The target was the GrpB protein from Bacillota.

Target sequence: MPGLCAKPIIDILLVVKDSADESAYVPDLEEDGYTLRIREPDWFQHRLFKGPDTDINLHVFSKGSSEIDRMLRFRNWLRINHSDRDKYANVKRNLAHRKWKHVQDYADAKGSIVQEIMGRANVVNEKKG

Starting nanobody (VHH), numbered sequentially along the chain: QVQLVESGGGLVQAGGSLRLSCAVSGRTDDNFAMGWFRQAPGKEREFVATIILIVNLKLYADSVKGRFTISRDTAKNMVFLQMNSLKIEDTALYYCAVHPELFYIDFEDEDNYDYWGQGTQVTVSS

This is the structural model for those sequences.
Amino acid sequence: MPGLCAKPIIDILLVVKDSADESAYVPDLEEDGYTLRIREPDWFQHRLFKGPDTDINLHVFSKGSSEIDRMLRFRNWLRINHSDRDKYANVKRNLAHRKWKHVQDYADAKGSIVQEIMGRANVVNEKKG
Amino acid sequence: QVQLVESGGGLVQAGGSLRLSCAVSGRTDDNFAMGWFRQAPGKEREFVATIILIVNLKLYADSVKGRFTISRDTAKNMVFLQMNSLKIEDTALYYCAVHPELFYIDFEDEDNYDYWGQGTQVTVSS
Repeated sequence: MPGLCAKPIIDILLVVKDSADESAYVPDLEEDGYTLRIREPDWFQHRLFKGPDTDINLHVFSKGSSEIDRMLRFRNWLRINHSDRDKYANVKRNLAHRKWKHVQDYADAKGSIVQEIMGRANVVNEKKG
Repeated sequence: QVQLVESGGGLVQAGGSLRLSCAVSGRTDDNFAMGWFRQAPGKEREFVATIILIVNLKLYADSVKGRFTISRDTAKNMVFLQMNSLKIEDTALYYCAVHPELFYIDFEDEDNYDYWGQGTQVTVSS
């Protein structure tokens, strides 16, 4: 079983002023060895970079994007909800024991737990305002 | 418990150089980011630079690009800020800070940094 010795996949969310303005930041990332792998202009102007020597997924979004707000609600929820934080940590640990051929397969496998937790976070946030 | 100790501040003439150090204790991995912020008298604290340690990715405020360089020791518990071509406007109390998770990095937002040092004074004279 692939498992305990596998390197974890690190997902980093980087916020820039305008992710569609690639000339403002892509050369800096390339200088540090990052390679642009995914461009999704129809989905929050998302960009994904892979690091040079590790399993690093660097996700880039524009400041003010609603996807950032969604992910911040996720982080803030995990800071105050220890049950969901432990559940998420366990799922990430299990996924880190696998080898992933394509970055999208990892993202899809993780998406289920993120969506479940966000469902709870959104309900509480709507009640409190 | 994460603790941060800055050092290397001092008095320097304009055009000179200083190197700041930040020692991090309480962590045994590189799964965090470190930033430098500064606060000049009468001004709000502002972002200077950050490094994402596990990947050595470096980000800078526009005001310091080309003059300041953030780096890490190969021992991975020290972070440095090399400050060249110093200007009077660089006079400030310089803080190092830690963002303890790699989930989200808005590097200019100090609210994303959970641990802070006490600061080291840099004074640039004419």

All structures were modelled, and every statement about binding is a prediction drawn from the modelled interface, not a measurement.

The first candidate carried the swaps I52L in CDR2 and Y104L in CDR3, and predicted binding was essentially unchanged. Leu52 lay against target Ile12, as the isoleucine had. Tyr104 had covered target Leu13, Val15, Ile68 and Leu72, whereas the smaller leucine reached only Leu13, and binder Ile105 lost its backbone hydrogen bond to Val15. The contacts did not explain why these losses were tolerated. The starting sequence remained the working design.

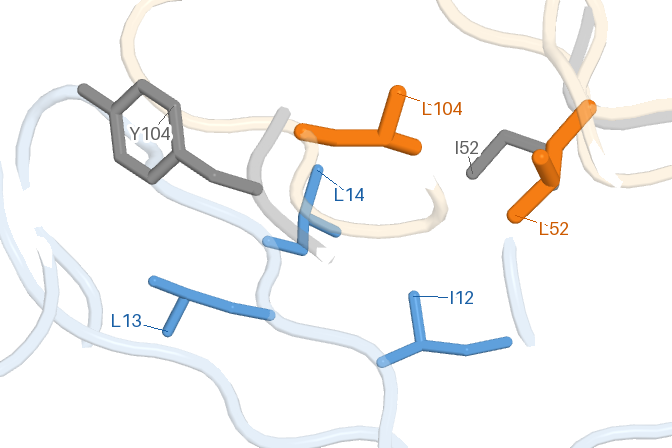
Y104L and I52L near target Ile12, Leu13 and Leu14, with the old binder laid onto the new pose; in close-ups, old side chains are gray, new ones orange and target residues blue. These views use one predicted model apiece and draw its polar contacts as dashes; some don't hold up in repeat predictions, and the text doesn't count them.

Combining L57I in CDR2 with F107Y in CDR3 increased predicted affinity. Ile57 kept the leucine's hydrophobic contacts with target Leu29, Tyr34 and Leu58 but no longer touched Asp32. Tyr107 rested on target Leu14, like the phenylalanine before it, and binder Val55 gained a backbone hydrogen bond to target Tyr34. A slightly better seating of CDR2 may have contributed, although the effects of the two swaps could not be separated. Both were carried forward in the new working design.

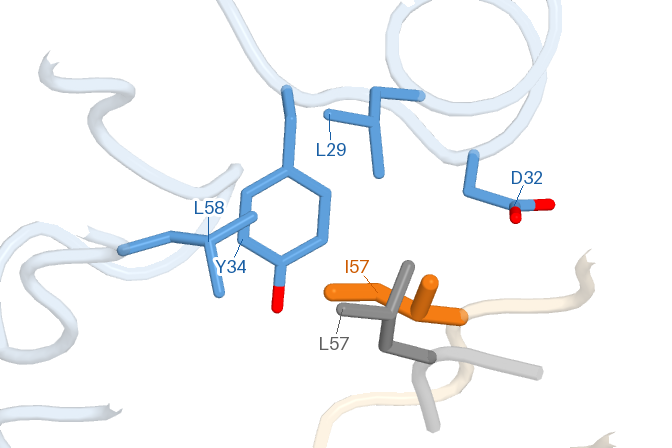
L57I among target Leu29, Asp32, Tyr34 and Leu58.

With L102M and I105V, both in CDR3, the next candidate was about as likely to bind as the working design, by the model. Leu102 had leaned on target Ile12, which the methionine only grazed. Val105 also gave up contact with Ile12, but stayed against Leu14 and preserved the backbone hydrogen bonds to target Leu13 and Val15. This strand-like pairing uses main-chain atoms, which may explain why a shorter side chain was tolerated. Neither swap was kept.

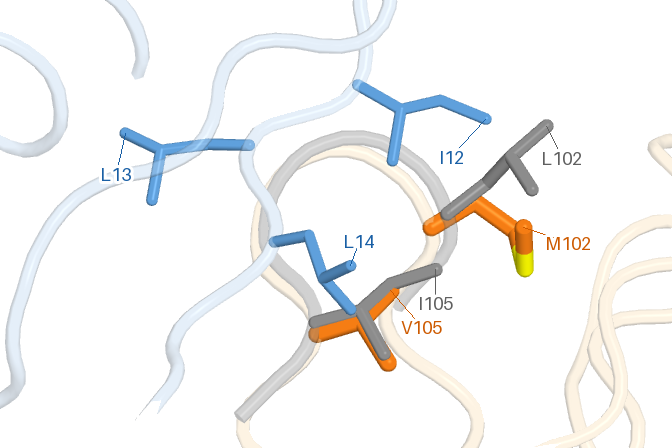
I105V and L102M beside target Ile12, Leu13 and Leu14.

The swaps I57L and I105F left predicted binding about the same. The restored Leu57 met the same target residues as Ile57, namely Leu29, Tyr34 and Leu58. Phe105 lost the contact with target Ile12 but retained Leu14 and the backbone pairing. Since leucine could return to position 57 without evident cost here, the earlier gain may not have depended on isoleucine, though the accompanying swap left this uncertain. The working design was retained.

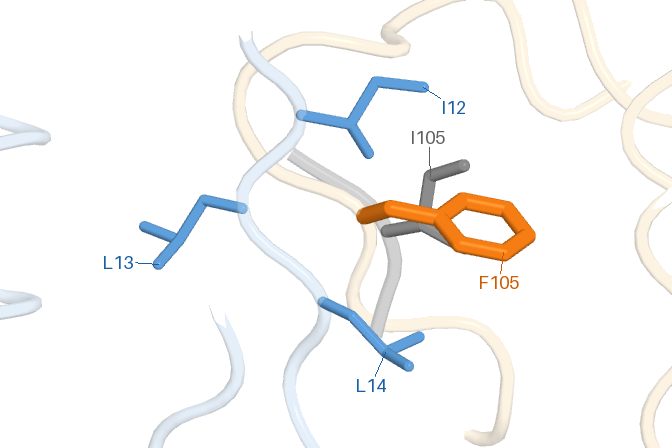
I105F beside target Ile12, Leu13 and Leu14.

For the candidate bearing I57V and L102V, predicted affinity showed no clear change. Val57 still touched target Leu29 and Tyr34 but fell short of Leu58, and Val102 only brushed Ile12. Elsewhere, binder Tyr107 picked up a contact with target Val16. Either the lost packing mattered little or the new contact offset it, and the swaps were not adopted.

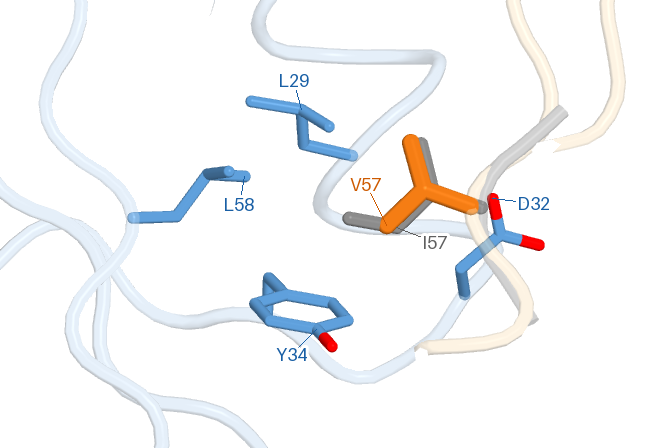
I57V with target Leu29, Asp32, Tyr34 and Leu58.

Aromatic residues entered CDR3 through L102F and I105Y, and predicted binding again held level. Phe102 contacted target Ile10 in place of Ile12. Tyr105 lay against Ile12, lost Leu14 and kept the backbone bonds to Leu13 and Val15, while binder Tyr104 gained contact with Leu13. The larger rings appeared to redistribute packing along this hydrophobic target strand without improving it, and the working design stayed as it was.

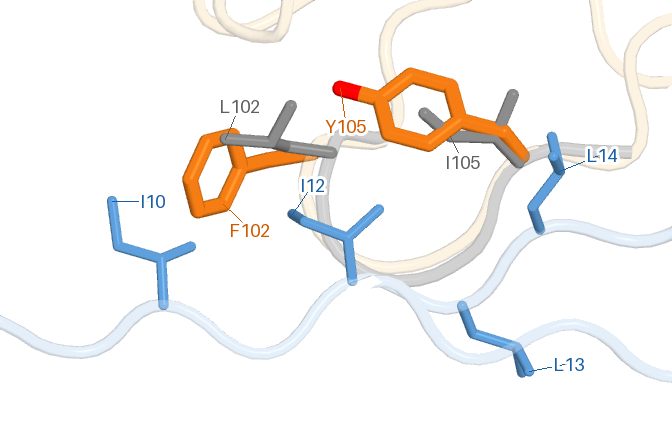
I105Y and L102F along target Ile10, Ile12, Leu13 and Leu14.

A candidate with I57R and F103R was far less likely to bind, by the model. No reliable pose was obtained, so the new contacts were unknown. Ile57 had occupied the patch formed by target Leu29, Tyr34 and Leu58, while Phe103 had formed a backbone hydrogen bond with Leu13 and rested against Leu13, Met71 and Arg75. Arginine would bring a charge to both largely nonpolar sites, and at position 103 it would approach the like charge of target Arg75. Either swap could have been responsible, and both were discarded.

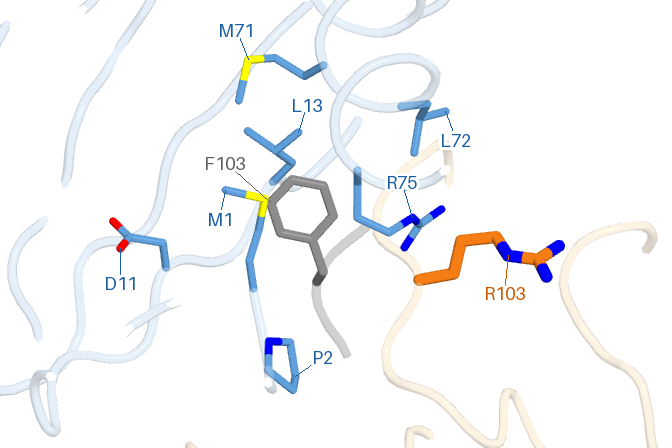
F103R near target Asp11, Leu13, Met71, Leu72 and Arg75, with the variant laid onto the earlier design's pose.

Predicted affinity decreased sharply with L59E in CDR2 and D106E in CDR3. Glu106 reproduced the aspartate's contact with target Val15 and its salt bridge to Lys63. Glu59, however, made no consistent contact with the target, whereas the leucine had rested on Leu14. Nearby, binder Val55 lost its backbone hydrogen bond to target Tyr34, and binder Lys58 lost both its backbone hydrogen bond and its salt bridge to Asp32. This pattern suggested that a carboxylate at position 59, facing a hydrophobic surface near acidic target residues, loosened CDR2, although the swap was not tested alone. The candidate was set aside.

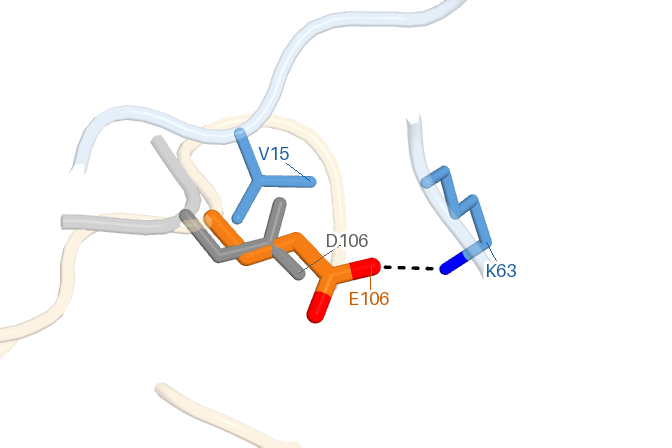
D106E beside target Val15 and Lys63.

The CDR3 swaps E101A and I105R greatly reduced predicted binding. The model could not place this candidate with confidence. Glu101 had formed salt bridges with target Arg75 and Arg79, which alanine cannot make. Ile105 had sat against target Ile12 and Leu14, and although valine, phenylalanine and tyrosine had been tolerated there, a charged side chain might not be. Both explanations were plausible, and the working design was retained.

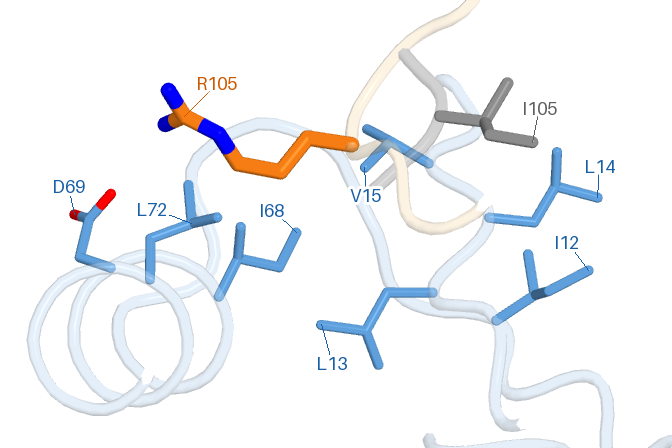
I105R near target Ile12, Leu13, Leu14, Val15 and Asp69, with the variant laid onto the earlier design's pose.

Pairing A33V in CDR1 with V55Y in CDR2 made the nanobody more likely to bind, by the model. Neither alanine nor valine at position 33 touched the target consistently. Tyr55 kept the valine's contacts with target Ile12 and Ile56 and its backbone hydrogen bond to Tyr34. The differences lay further along the binder, where Leu59 gained target Tyr25 and Leu29 and framework Tyr60 formed a backbone hydrogen bond to Asp28, while Lys58 lost its salt bridge to Asp32. The swaps may have settled this segment more closely against the target helix. The candidate became the working design, with both swaps carried forward.

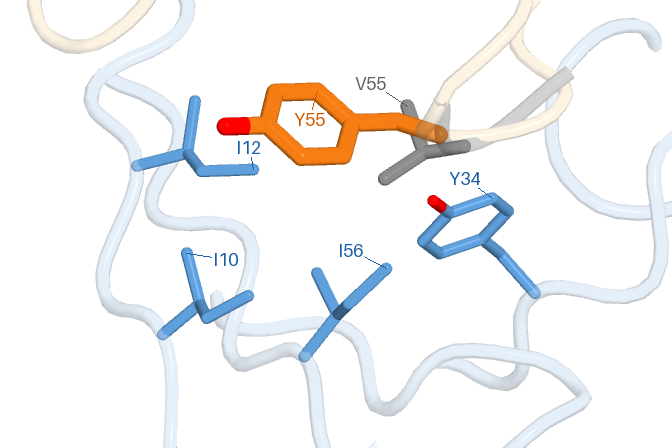
V55Y among target Ile10, Ile12, Tyr34 and Ile56.

When the reversion Y55V was combined with E101D, predicted affinity decreased. Asp101 maintained the salt bridges to target Arg75 and Arg79. Val55 kept Ile56 and the bond to Tyr34 but lost Ile12. The recent changes around CDR2 were also undone: binder Leu59 left target Tyr25 and Leu29, Tyr60 lost its bond to Asp28, and the Lys58 salt bridge to Asp32 returned. Because Val33 was still present, this pointed to Tyr55 as the likelier source of the closer fit, though E101D may have contributed to the decline. The working design kept Tyr55 and Glu101.

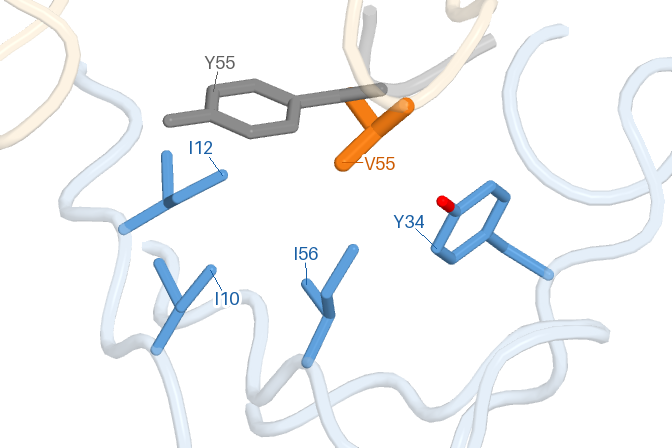
Y55V among target Ile10, Ile12, Tyr34 and Ile56.

In another candidate, E101D accompanied F103Y, and predicted binding was about unchanged. The shorter Asp101 bridged to target Arg75 but no longer to Arg79. Tyr103 preserved the phenylalanine's backbone bond to Leu13 and its contact with Arg75, and also touched Asp11. The tolerance of aspartate here supported the inference that losing Tyr55 had driven the preceding decline. Neither swap was adopted.

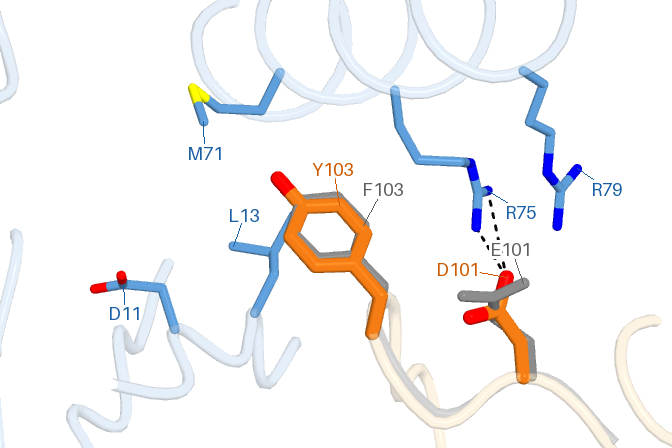
F103Y and E101D near target Asp11, Leu13, Met71, Arg75 and Arg79.

L102M together with F103Y produced no appreciable shift in predicted affinity. Both leucine and methionine at position 102 made only glancing contact with target Ile12. Tyr103 again held the Leu13 backbone bond and lay against Arg75, this time also reaching Leu72. Either aromatic ring seemed to suit the site, with no evident benefit from the hydroxyl, and the working design was left as it was.

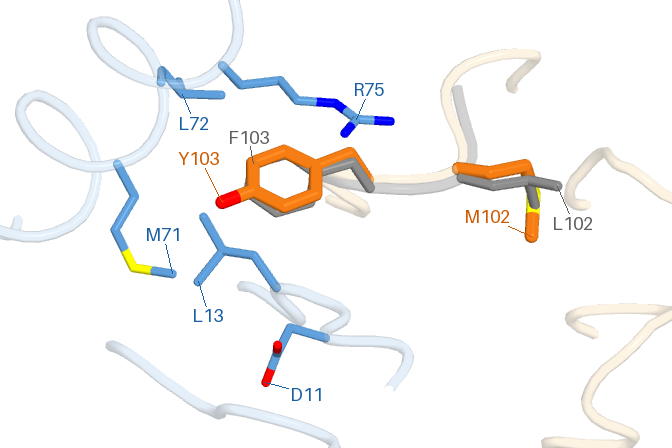
F103Y and L102M near target Asp11, Leu13, Met71, Leu72 and Arg75.

Predicted binding was strongly reduced by L59W and I105L. No dependable pose emerged. Leu59 had fitted among target Leu14, Tyr25, Asp28 and Leu29, a site that may be too tight for an indole ring. Ile105 had contacted Ile12 and Leu14 while pairing with the target backbone, but that position had accepted several uncharged replacements, making tryptophan the more likely cause. The candidate was dropped.

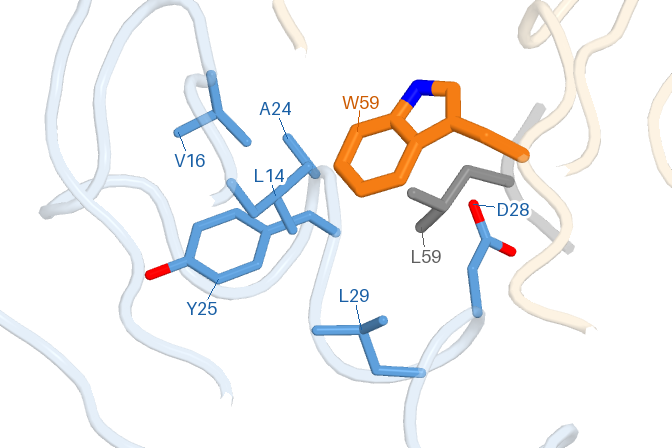
L59W among target Leu14, Val16, Ala24, Tyr25, Asp28 and Leu29.

With L59W and F103M, the nanobody was much less likely to bind, by the model. Its placement was again too uncertain to assign contacts. Methionine removed the ring that had rested against target Arg75, which may have carried a cost of its own. Still, a similar decline with a different partner swap strengthened the inference that tryptophan could not replace Leu59 against the target helix. These swaps were also left out.

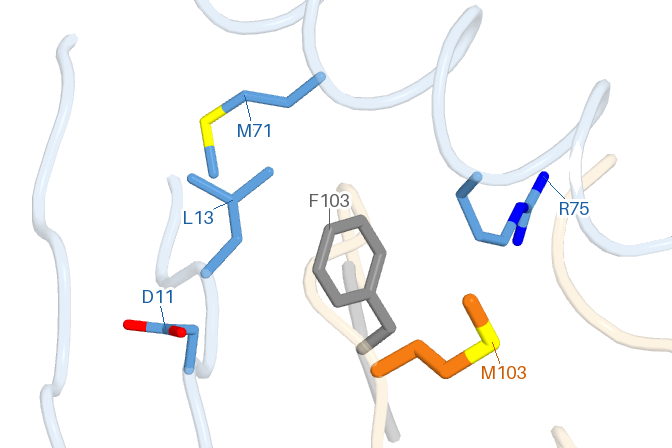
F103M near target Asp11, Leu13, Met71 and Arg75.

The best design overall carried A33V, V55Y, L57I and F107Y. It was predicted to bind far better than the starting nanobody, with moderate confidence in the modelled interface.

Final sequence: QVQLVESGGGLVQAGGSLRLSCAVSGRTDDNFVMGWFRQAPGKEREFVATIILIYNIKLYADSVKGRFTISRDTAKNMVFLQMNSLKIEDTALYYCAVHPELFYIDYEDEDNYDYWGQGTQVTVSS

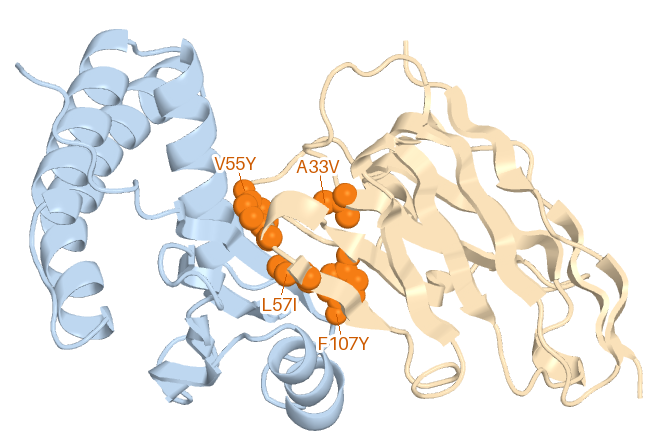
The whole final complex, with the target in pale blue, the binder in pale orange and side chains that differ from the start as orange spheres.

The predictions favored a binder that paired its CDR3 backbone, at positions 103 and 105, with target Leu13 and Val15 and covered the adjacent hydrophobic surface. Phenylalanine or tyrosine suited position 103 beside target Arg75, position 105 accepted aliphatic or aromatic residues, and position 102 was permissive. Tyr104 and Tyr107 extended the packing, although leucine was tolerated at 104. Acidic binder residues complemented the basic rim, with position 101 facing target Arg75 and Arg79, and positions 106 and 109 facing Lys63.

In CDR2, the model preferred tyrosine at 55 against target Ile12 and Ile56, a branched aliphatic residue at 57 by Tyr34, and leucine at 59 between Leu14 and the helix bearing Tyr25 and Leu29. Binder Lys58, Tyr60 and Lys65 added polar links to target Asp32 and Asp28. Although all were tested only in pairs, the changes the predictions argued against were tryptophan or glutamate at 59 and, less certainly, arginine at 57, 103 or 105, loss of the ring at 103 and loss of the acid at 101.